# Side-chain changes in a minibinder against a NIPSNAP domain-containing protein

A tyrosine projecting from a β-strand, close to a neighboring helix, marked the binding site on the target, a NIPSNAP domain-containing protein from Pseudomonadota. The binder was a helical miniprotein of 65 residues. All structures, and all verdicts on whether a change strengthened, weakened or maintained binding, were computed rather than measured.

Target sequence: MLLDVRTYTARPGTLKKHLALYEEYGFDIQRKHLGEPLAYLVAESGKLNCYTHIWVYQDAADRSERRNNLQADPAWAVYLEKSANAAYLVSQENQLMTPAKFAPLK

Starting binder: SRYPFDLSEHELAFAAMKFLRRRNAGEDVSGEASSEDMSEEEAAAYRYFQGMTDEELLRIMAKAQ

Predicted structure:
Amino acid sequence: MLLDVRTYTARPGTLKKHLALYEEYGFDIQRKHLGEPLAYLVAESGKLNCYTHIWVYQDAADRSERRNNLQADPAWAVYLEKSANAAYLVSQENQLMTPAKFAPLK
Amino acid sequence: SRYPFDLSEHELAFAAMKFLRRRNAGEDVSGEASSEDMSEEEAAAYRYFQGMTDEELLRIMAKAQ
Repeated sequence: MLLDVRTYTARPGTLKKHLALYEEYGFDIQRKHLGEPLAYLVAESGKLNCYTHIWVYQDAADRSERRNNLQADPAWAVYLEKSANAAYLVSQENQLMTPAKFAPLK
Repeated sequence: SRYPFDLSEHELAFAAMKFLRRRNAGEDVSGEASSEDMSEEEAAAYRYFQGMTDEELLRIMAKAQ
């Protein structure tokens, strides 16, 4: 199991607008190629105006294959262009992680 | 290095996103000078993006998504 933990930050006051754009144009396409996300989380306190989404893969080869299929889908390009023109996002980061051996997730 | 500038994959994707938005809006994307809202590394990325199609820029963005 390989987890891709991604955190995206939006300009103050725009996170809800971004998530609405994503829900309308991006979420179904991303699920089509990557499967159901493990979690999709909005910051309630601490570092605000950000959200974390977590995708689950069998391994690095599985991640590469599914991401290549997503990147080739014209509907994903439509979402990315809309997101670029809206300019709500200001940064993004990710971390590839594996479960600790004692964790219930495996 | 792979590029003539020192940007992470995520930083490169955001430079491409800003370039695409600015070009579509008819704004200056020459990358000839940095400004208070554009670092020298971002300006160098703009010069690297010259001549790229929307599809090429979107592929750079997509790799970091």

In the starting model, binder helix 1 lay across target residues Leu89 to Asn94, mostly strand, and the helical residues Ala84 and Asn85. Binder helix 3 ran past target Leu80 and Glu81, bringing the binder's tail to that tyrosine, Tyr8, and to target Arg6 and Arg67. Each variant was made from, and compared with, the incumbent, meaning the best design up to that point.

## 1. Gln65→Phe

Gln65→Phe, at the binder's C-terminus, was predicted to be advantageous, and the variant became the incumbent. Glutamine had hydrogen-bonded to target Tyr8 and Gln92 and, through its backbone, to Arg6 and Arg67. Phenylalanine gave up those bonds but stayed against Tyr8 and Leu80, adding contact with Leu89 and Gln92. Burying a ring among a tyrosine and leucines probably outweighed the lost polar interactions.

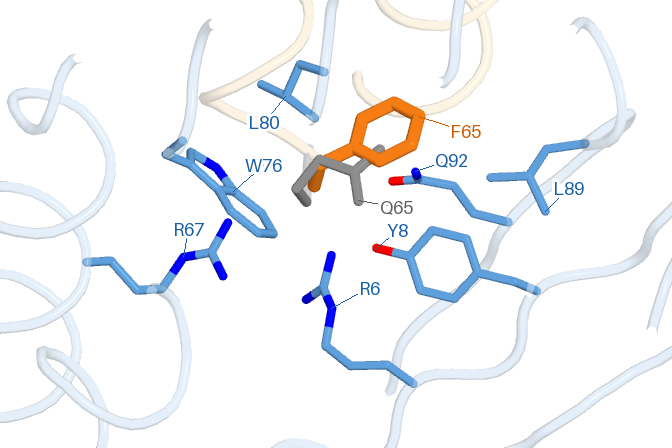
Gln65→Phe, with the old side chain in gray, the new one in orange, and target residues including Tyr8, Leu80, Leu89 and Gln92 in blue. Dashes in these pictures mark polar contacts in a single prediction; the description keeps to bonds found in a majority of the models.

## 2. His10→Tyr

His10→Tyr in binder helix 1 was predicted to be severely damaging, so histidine stayed. It had hydrogen-bonded to target Gln92 and Asn94 while lying against them and Glu93. The tyrosine variant could not be placed reliably on the target, leaving no new contacts to inspect. The longer ring may have been unable to reproduce histidine's bonding geometry.

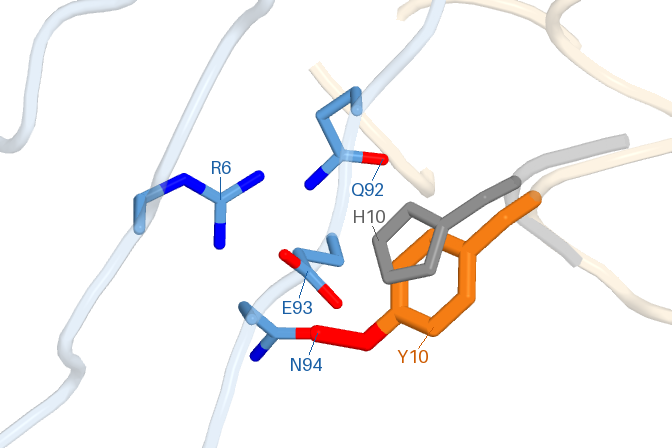
His10→Tyr beside target Arg6, Gln92, Glu93 and Asn94.

## 3. His10→Gln

With His10→Gln, computed binding went down, and the incumbent stood. Glutamine kept the hydrogen bond to target Asn94 and still touched Gln92, but lost the bond to Gln92 and the contact with Glu93. Elsewhere, binder Met17 reached target Leu89 and the binder's Ala64 backbone bonded to target Tyr8, while its Lys63 backbone released target Arg67. Partial mimicry of histidine could explain why glutamine cost less than tyrosine.

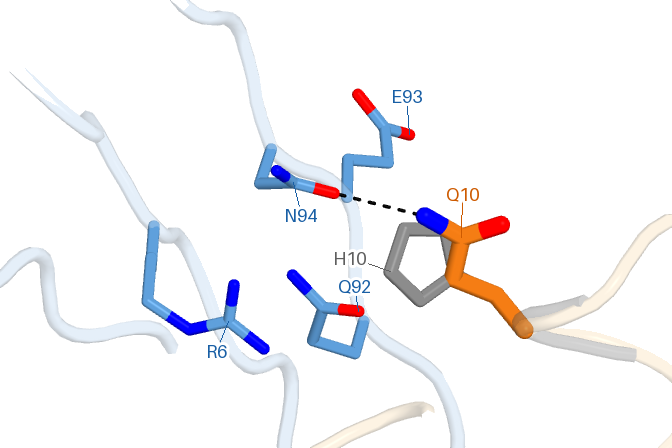
His10→Gln with target Arg6, Gln92, Glu93 and Asn94.

## 4. Met17→Phe

The predicted effect of Met17→Phe in helix 1 was negative, and the change was dropped. Methionine had rested against target Ala84, whereas phenylalanine also touched Ser83, Ala87 and Leu89. The wider contact did not account for the decline. Possibly a rigid ring fitted the end of the target helix less comfortably than a flexible chain.

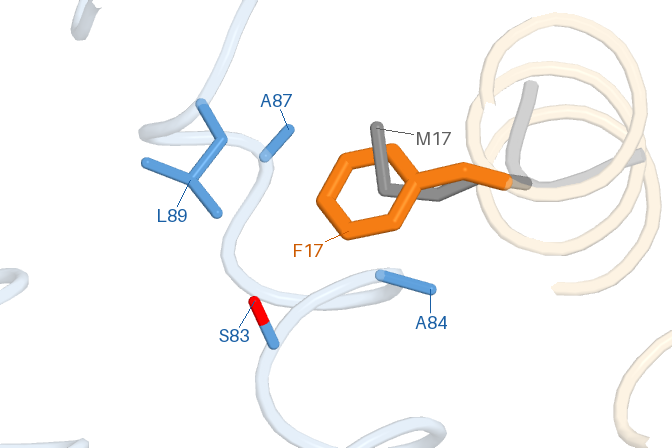
Met17→Phe near target Ser83, Ala84, Ala87 and Leu89.

## 5. Phe14→Met

Computed binding went up with Phe14→Met, which joined Phe65 in the incumbent. From helix 1, phenylalanine had covered target Leu89, Val90, Ser91 and Gln92. Methionine retained all but Gln92, and nearby binder Met17 gained contact with target Ser83. A slimmer, more flexible side chain may have let the helix settle better against the target strand.

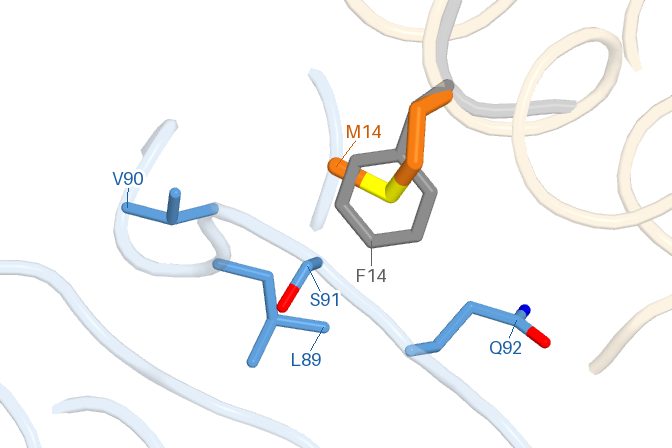
Phe14→Met alongside target Leu89, Val90, Ser91 and Gln92.

## 6. Arg21→Ile

Arg21→Ile was predicted to be strongly deleterious and was not kept. Arginine had extended from helix 1 to lie against target Ala84 and Asn85. With isoleucine, no dependable model of the complex emerged. A short, branched hydrophobic residue probably could not replace a long chain with a polar tip at this partly polar spot.

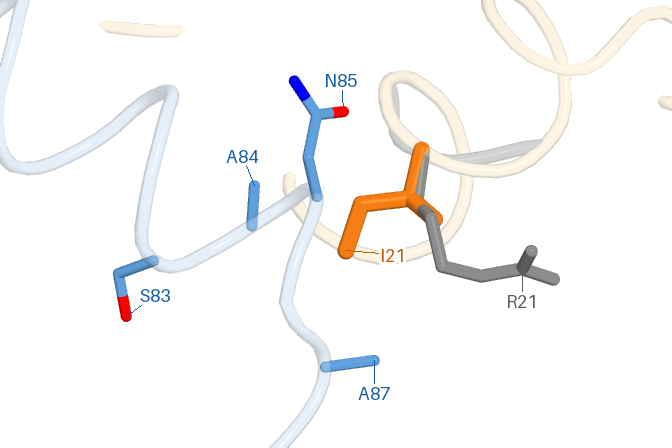
Arg21→Ile, with the variant laid onto the earlier design's pose, near target Ser83, Ala84, Asn85 and Ala87.

## 7. Leu58→Lys

Leu58→Lys in helix 3 sent computed binding sharply down, leaving the incumbent in place. Leucine had sat against target Leu80 and Glu81, and the variant's position on the target was uncertain. Although lysine could in principle pair with Glu81, putting a charge beside Leu80 probably disrupted hydrophobic packing.

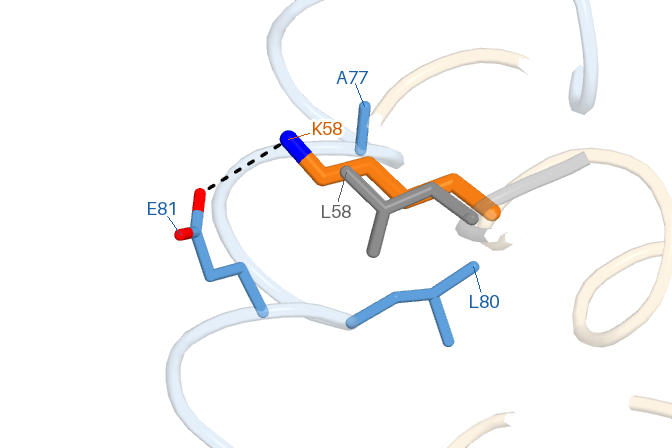
Leu58→Lys beside target Ala77, Leu80 and Glu81.

## 8. Lys63→Tyr

Lys63→Tyr, near the end of helix 3, was predicted to be damaging, and lysine was retained. Both residues made the same backbone hydrogen bond to target Arg67, so the contacts did not explain the difference. Lysine may simply have been better suited to a helical position whose side chain had little to do with the target.

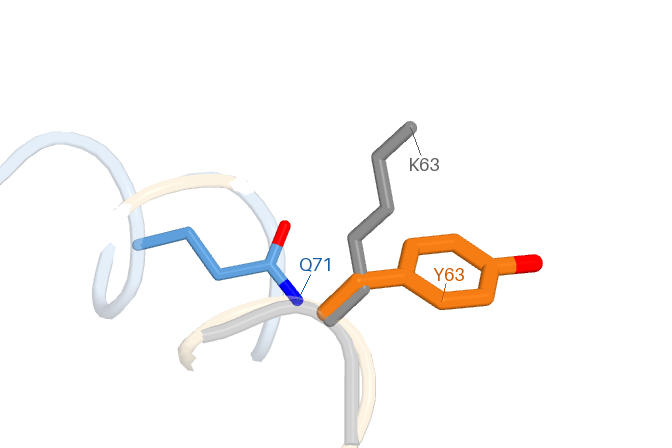
Lys63→Tyr shown with target Gln71.

## 9. Leu20→Ala

For Leu20→Ala the predicted effect was strongly negative, and the variant was set aside. This helix 1 leucine had only grazed target Glu81, Ala84 and Asn85, yet shortening it left no trustworthy binding arrangement. Such faint contacts hardly explained so large a loss. Leucine's bulk may have supported the binder's own fold or the interface side chains around it.

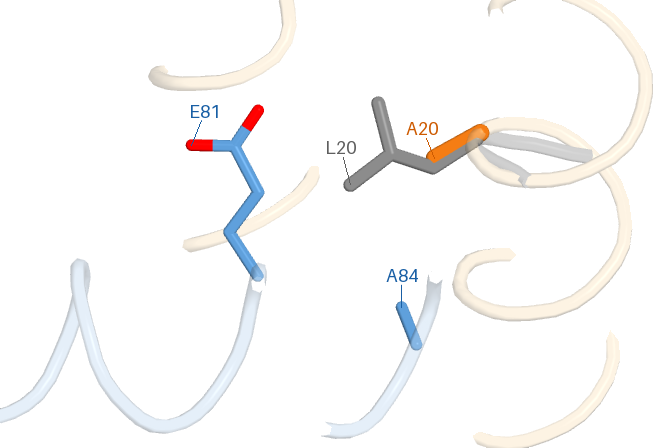
Leu20→Ala, with the variant superimposed on the earlier design's pose, near target Glu81 and Ala84.

## 10. Leu58→Tyr

Leu58→Tyr was predicted to be highly deleterious, so the incumbent remained. Whereas leucine had nestled against target Leu80 and Glu81, the tyrosine variant had no well-defined placement. The space between helix 3 and the target helix may have been too tight for a large ring bearing a hydroxyl group.

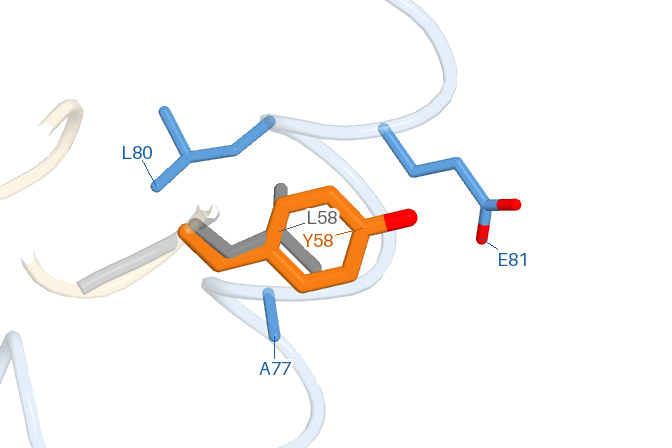
Leu58→Tyr with target Ala77, Leu80 and Glu81.

## 11. Leu58→Val

Leu58→Val was predicted to be tolerated, ranking about level with the incumbent without replacing it. Valine preserved the contact with target Leu80 and exchanged Glu81 for Ala77. Set beside lysine and tyrosine, this suggested that the position needed a modestly sized aliphatic side chain, with some freedom in its exact shape.

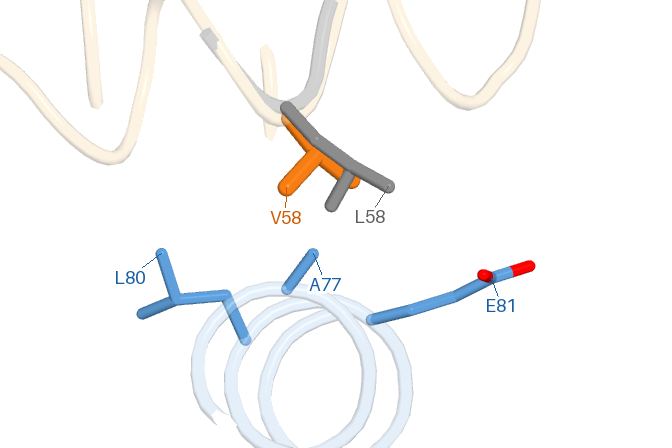
Leu58→Val next to target Ala77, Leu80 and Glu81.

## 12. Ala62→Leu

Computed binding fell steeply with Ala62→Leu in helix 3, and alanine stayed. Both residues touched target Gln71 and made a backbone hydrogen bond to it. Leucine also reached target Trp76 and Leu80, but binder Phe65 lost the backbone hydrogen bond to target Tyr8 that it had in the incumbent. The extra bulk may have pushed the binder's tail out of position.

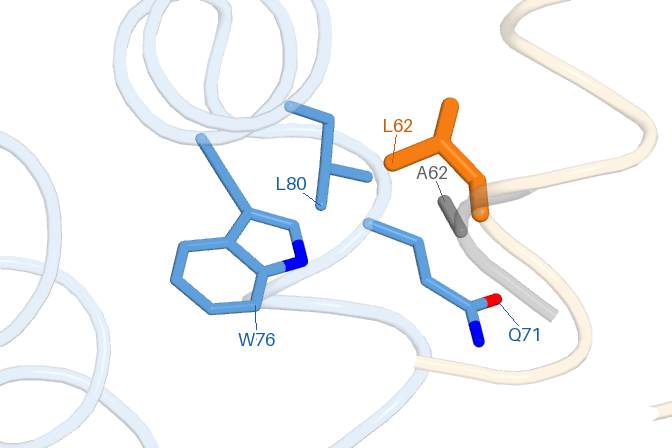
Ala62→Leu among target Gln71, Trp76 and Leu80.

## 13. Arg21→Met

Arg21→Met had a large negative predicted effect and was discarded. Methionine kept arginine's contact with target Ala84 but left Asn85 for Ser83, Ala87 and Leu89. Binder Met17 gained target Ser91 and Gln92, and binder Asn24 bonded to the backbone of target Ala84. Meanwhile, binder His10 lost its hydrogen bond to target Gln92 and its packing with Gln92 and Glu93. Helix 1 appeared to have shifted at His10's expense, which, together with the isoleucine result, suggested that arginine helped keep it aligned.

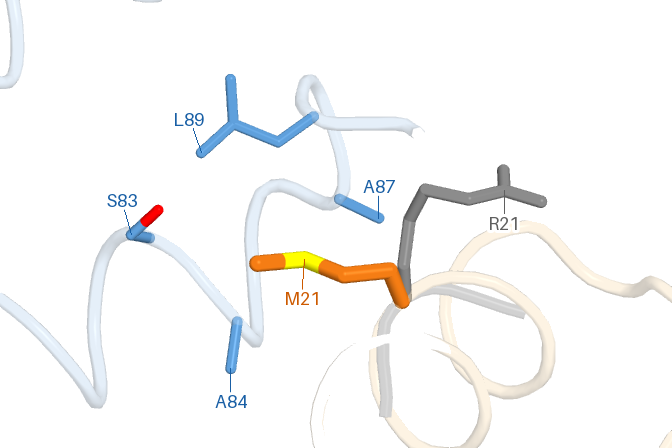
Arg21→Met, with the old binder laid onto the new pose, near target Ser83, Ala84, Ala87 and Leu89.

## 14. Leu20→Gln

Leu20→Gln was predicted to be very damaging, and the incumbent was unchanged. Leucine's light touch on target Glu81, Ala84 and Asn85 gave way to a complex too uncertain to interpret. Because glutamine is similar in size but polar, the result hinted that hydrophobic character mattered here as well as volume.

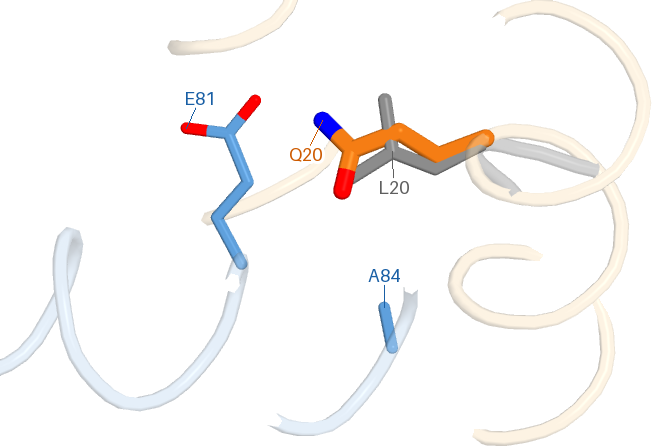
Leu20→Gln, with the variant overlaid on the earlier design's pose, beside target Glu81 and Ala84.

## 15. Phe65→Gln

Phe65→Gln, which restored the starting residue, lowered computed binding greatly, so phenylalanine was kept. Glutamine retained the backbone hydrogen bond to target Tyr8 and the packing with Tyr8 and Leu80. It added backbone bonds to Arg6 and Arg67 and contact with Trp76, but lost Leu89 and Gln92. As in variant 1, extra hydrogen bonding seemed a poor substitute for a ring spanning this largely hydrophobic patch.

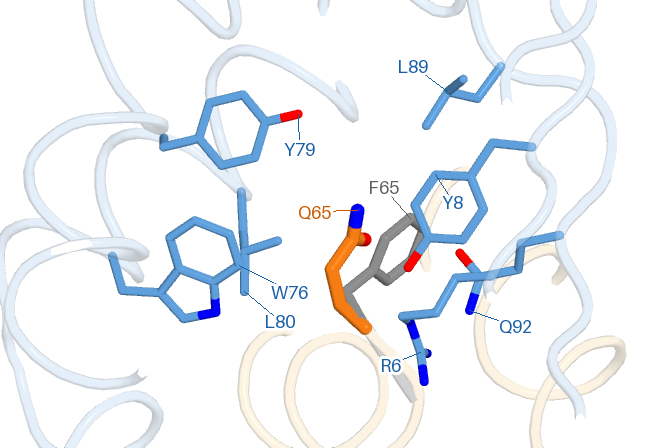
Phe65→Gln with target residues including Arg6, Tyr8, Arg67, Trp76, Leu80 and Leu89.

## 16. Asp54→Thr

Asp54→Thr in helix 3 was predicted to be beneficial, and this variant became the incumbent. Aspartate had held a negative charge close to the likewise negative target Glu81, which the neutral threonine only brushed. Binder Asn24 gained a hydrogen bond to Glu81, and binder Leu58 gained contact with target Ala77. The benefit probably came from relieved repulsion and these neighboring interactions more than from threonine's own contact.

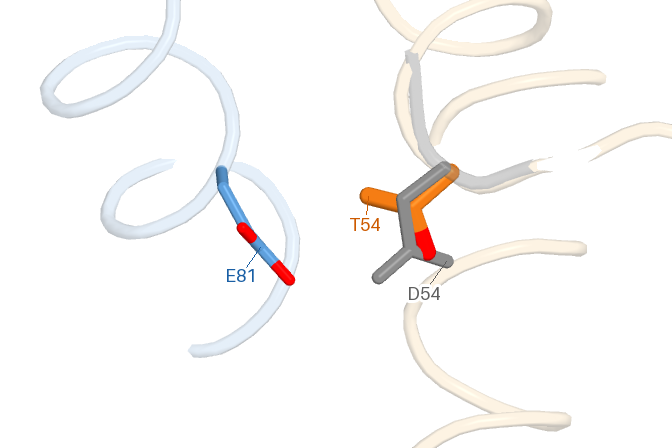
Asp54→Thr near target Glu81.

## 17. Met17→Trp

The predicted effect of Met17→Trp was heavily negative, and methionine remained. It had been touching target Ser83, Ala84 and Leu89, whereas tryptophan left the target helix to lie over Leu89, Val90 and Ser91. Binder Met14 lost target Leu89, and binder His10 lost its packing with target Glu93 and Asn94. The large ring apparently crowded its neighbors, consistent with the milder penalty for the smaller phenylalanine.

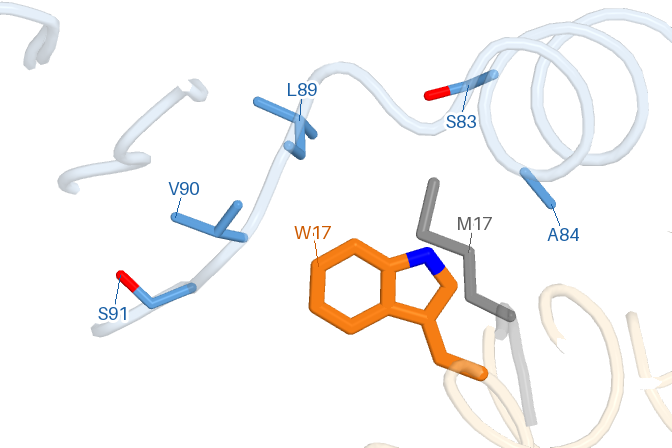
Met17→Trp with target Ser83, Ala84, Leu89, Val90 and Ser91.

## 18. Leu20→Ser

With Leu20→Ser, computed binding went far down, and the change was rejected. Leucine had skimmed target Glu81, Ala84 and Asn85, while serine made no consistent target contact. Binder Met61 gained target Ala84, but binder Arg21, Asn24 and Leu58 lost their respective interactions with target Ala84, Glu81 and Ala77. Losses on both helices fitted the inference that leucine was a hydrophobic support that alanine, glutamine and serine could not replace.

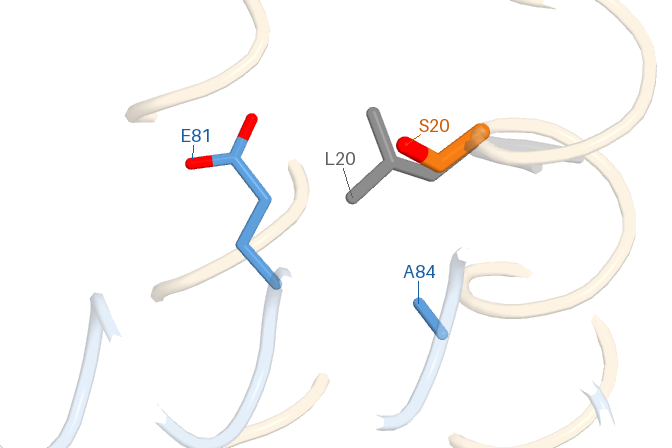
Leu20→Ser beside target Glu81 and Ala84.

## The final design

The best design was variant 16, which combined Gln65→Phe, Phe14→Met and Asp54→Thr. Its predicted binding was far better than that of the starting binder, and its interface was modelled with confidence.

Final sequence: SRYPFDLSEHELAMAAMKFLRRRNAGEDVSGEASSEDMSEEEAAAYRYFQGMTTEELLRIMAKAF

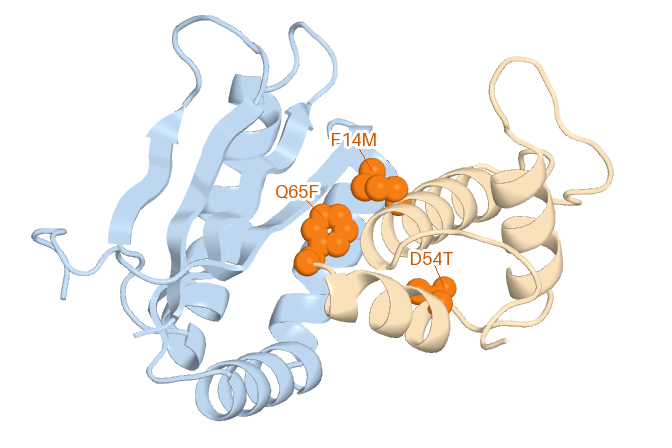
The whole final complex, with the target in pale blue, the binder in pale orange, and the side chains that differ from the start as orange spheres.

## What the predictions favored

On binder helix 1, the predictions favored histidine at position 10, hydrogen-bonded to target Gln92 and Asn94. They preferred flexible methionines to aromatic rings at 14 and 17, on either side of target Leu89, and arginine to hydrophobic replacements at 21, against target Ala84 and Asn85. Binder Asn24, bonded to target Glu81 and Asn85, and binder Met61, against target Leu80, also formed part of the interface but were never varied.

Toward the binder's C-terminus, they favored a neutral threonine at 54, leucine or valine at 58, a small alanine at 62 and lysine over tyrosine at 63. The backbone of binder residues 62 to 65 bonded to target Gln71, Arg67, Arg6 and Tyr8, and phenylalanine at 65 filled the patch formed by target Tyr8, Leu80, Leu89 and Gln92.

The predictions argued against a negative charge near target Glu81, a charged or aromatic residue at binder position 58, and a small or polar one at 20, however little Leu20 touched the target. They also disfavored extra bulk at 17 and 62, even where it reached more of the target's surface.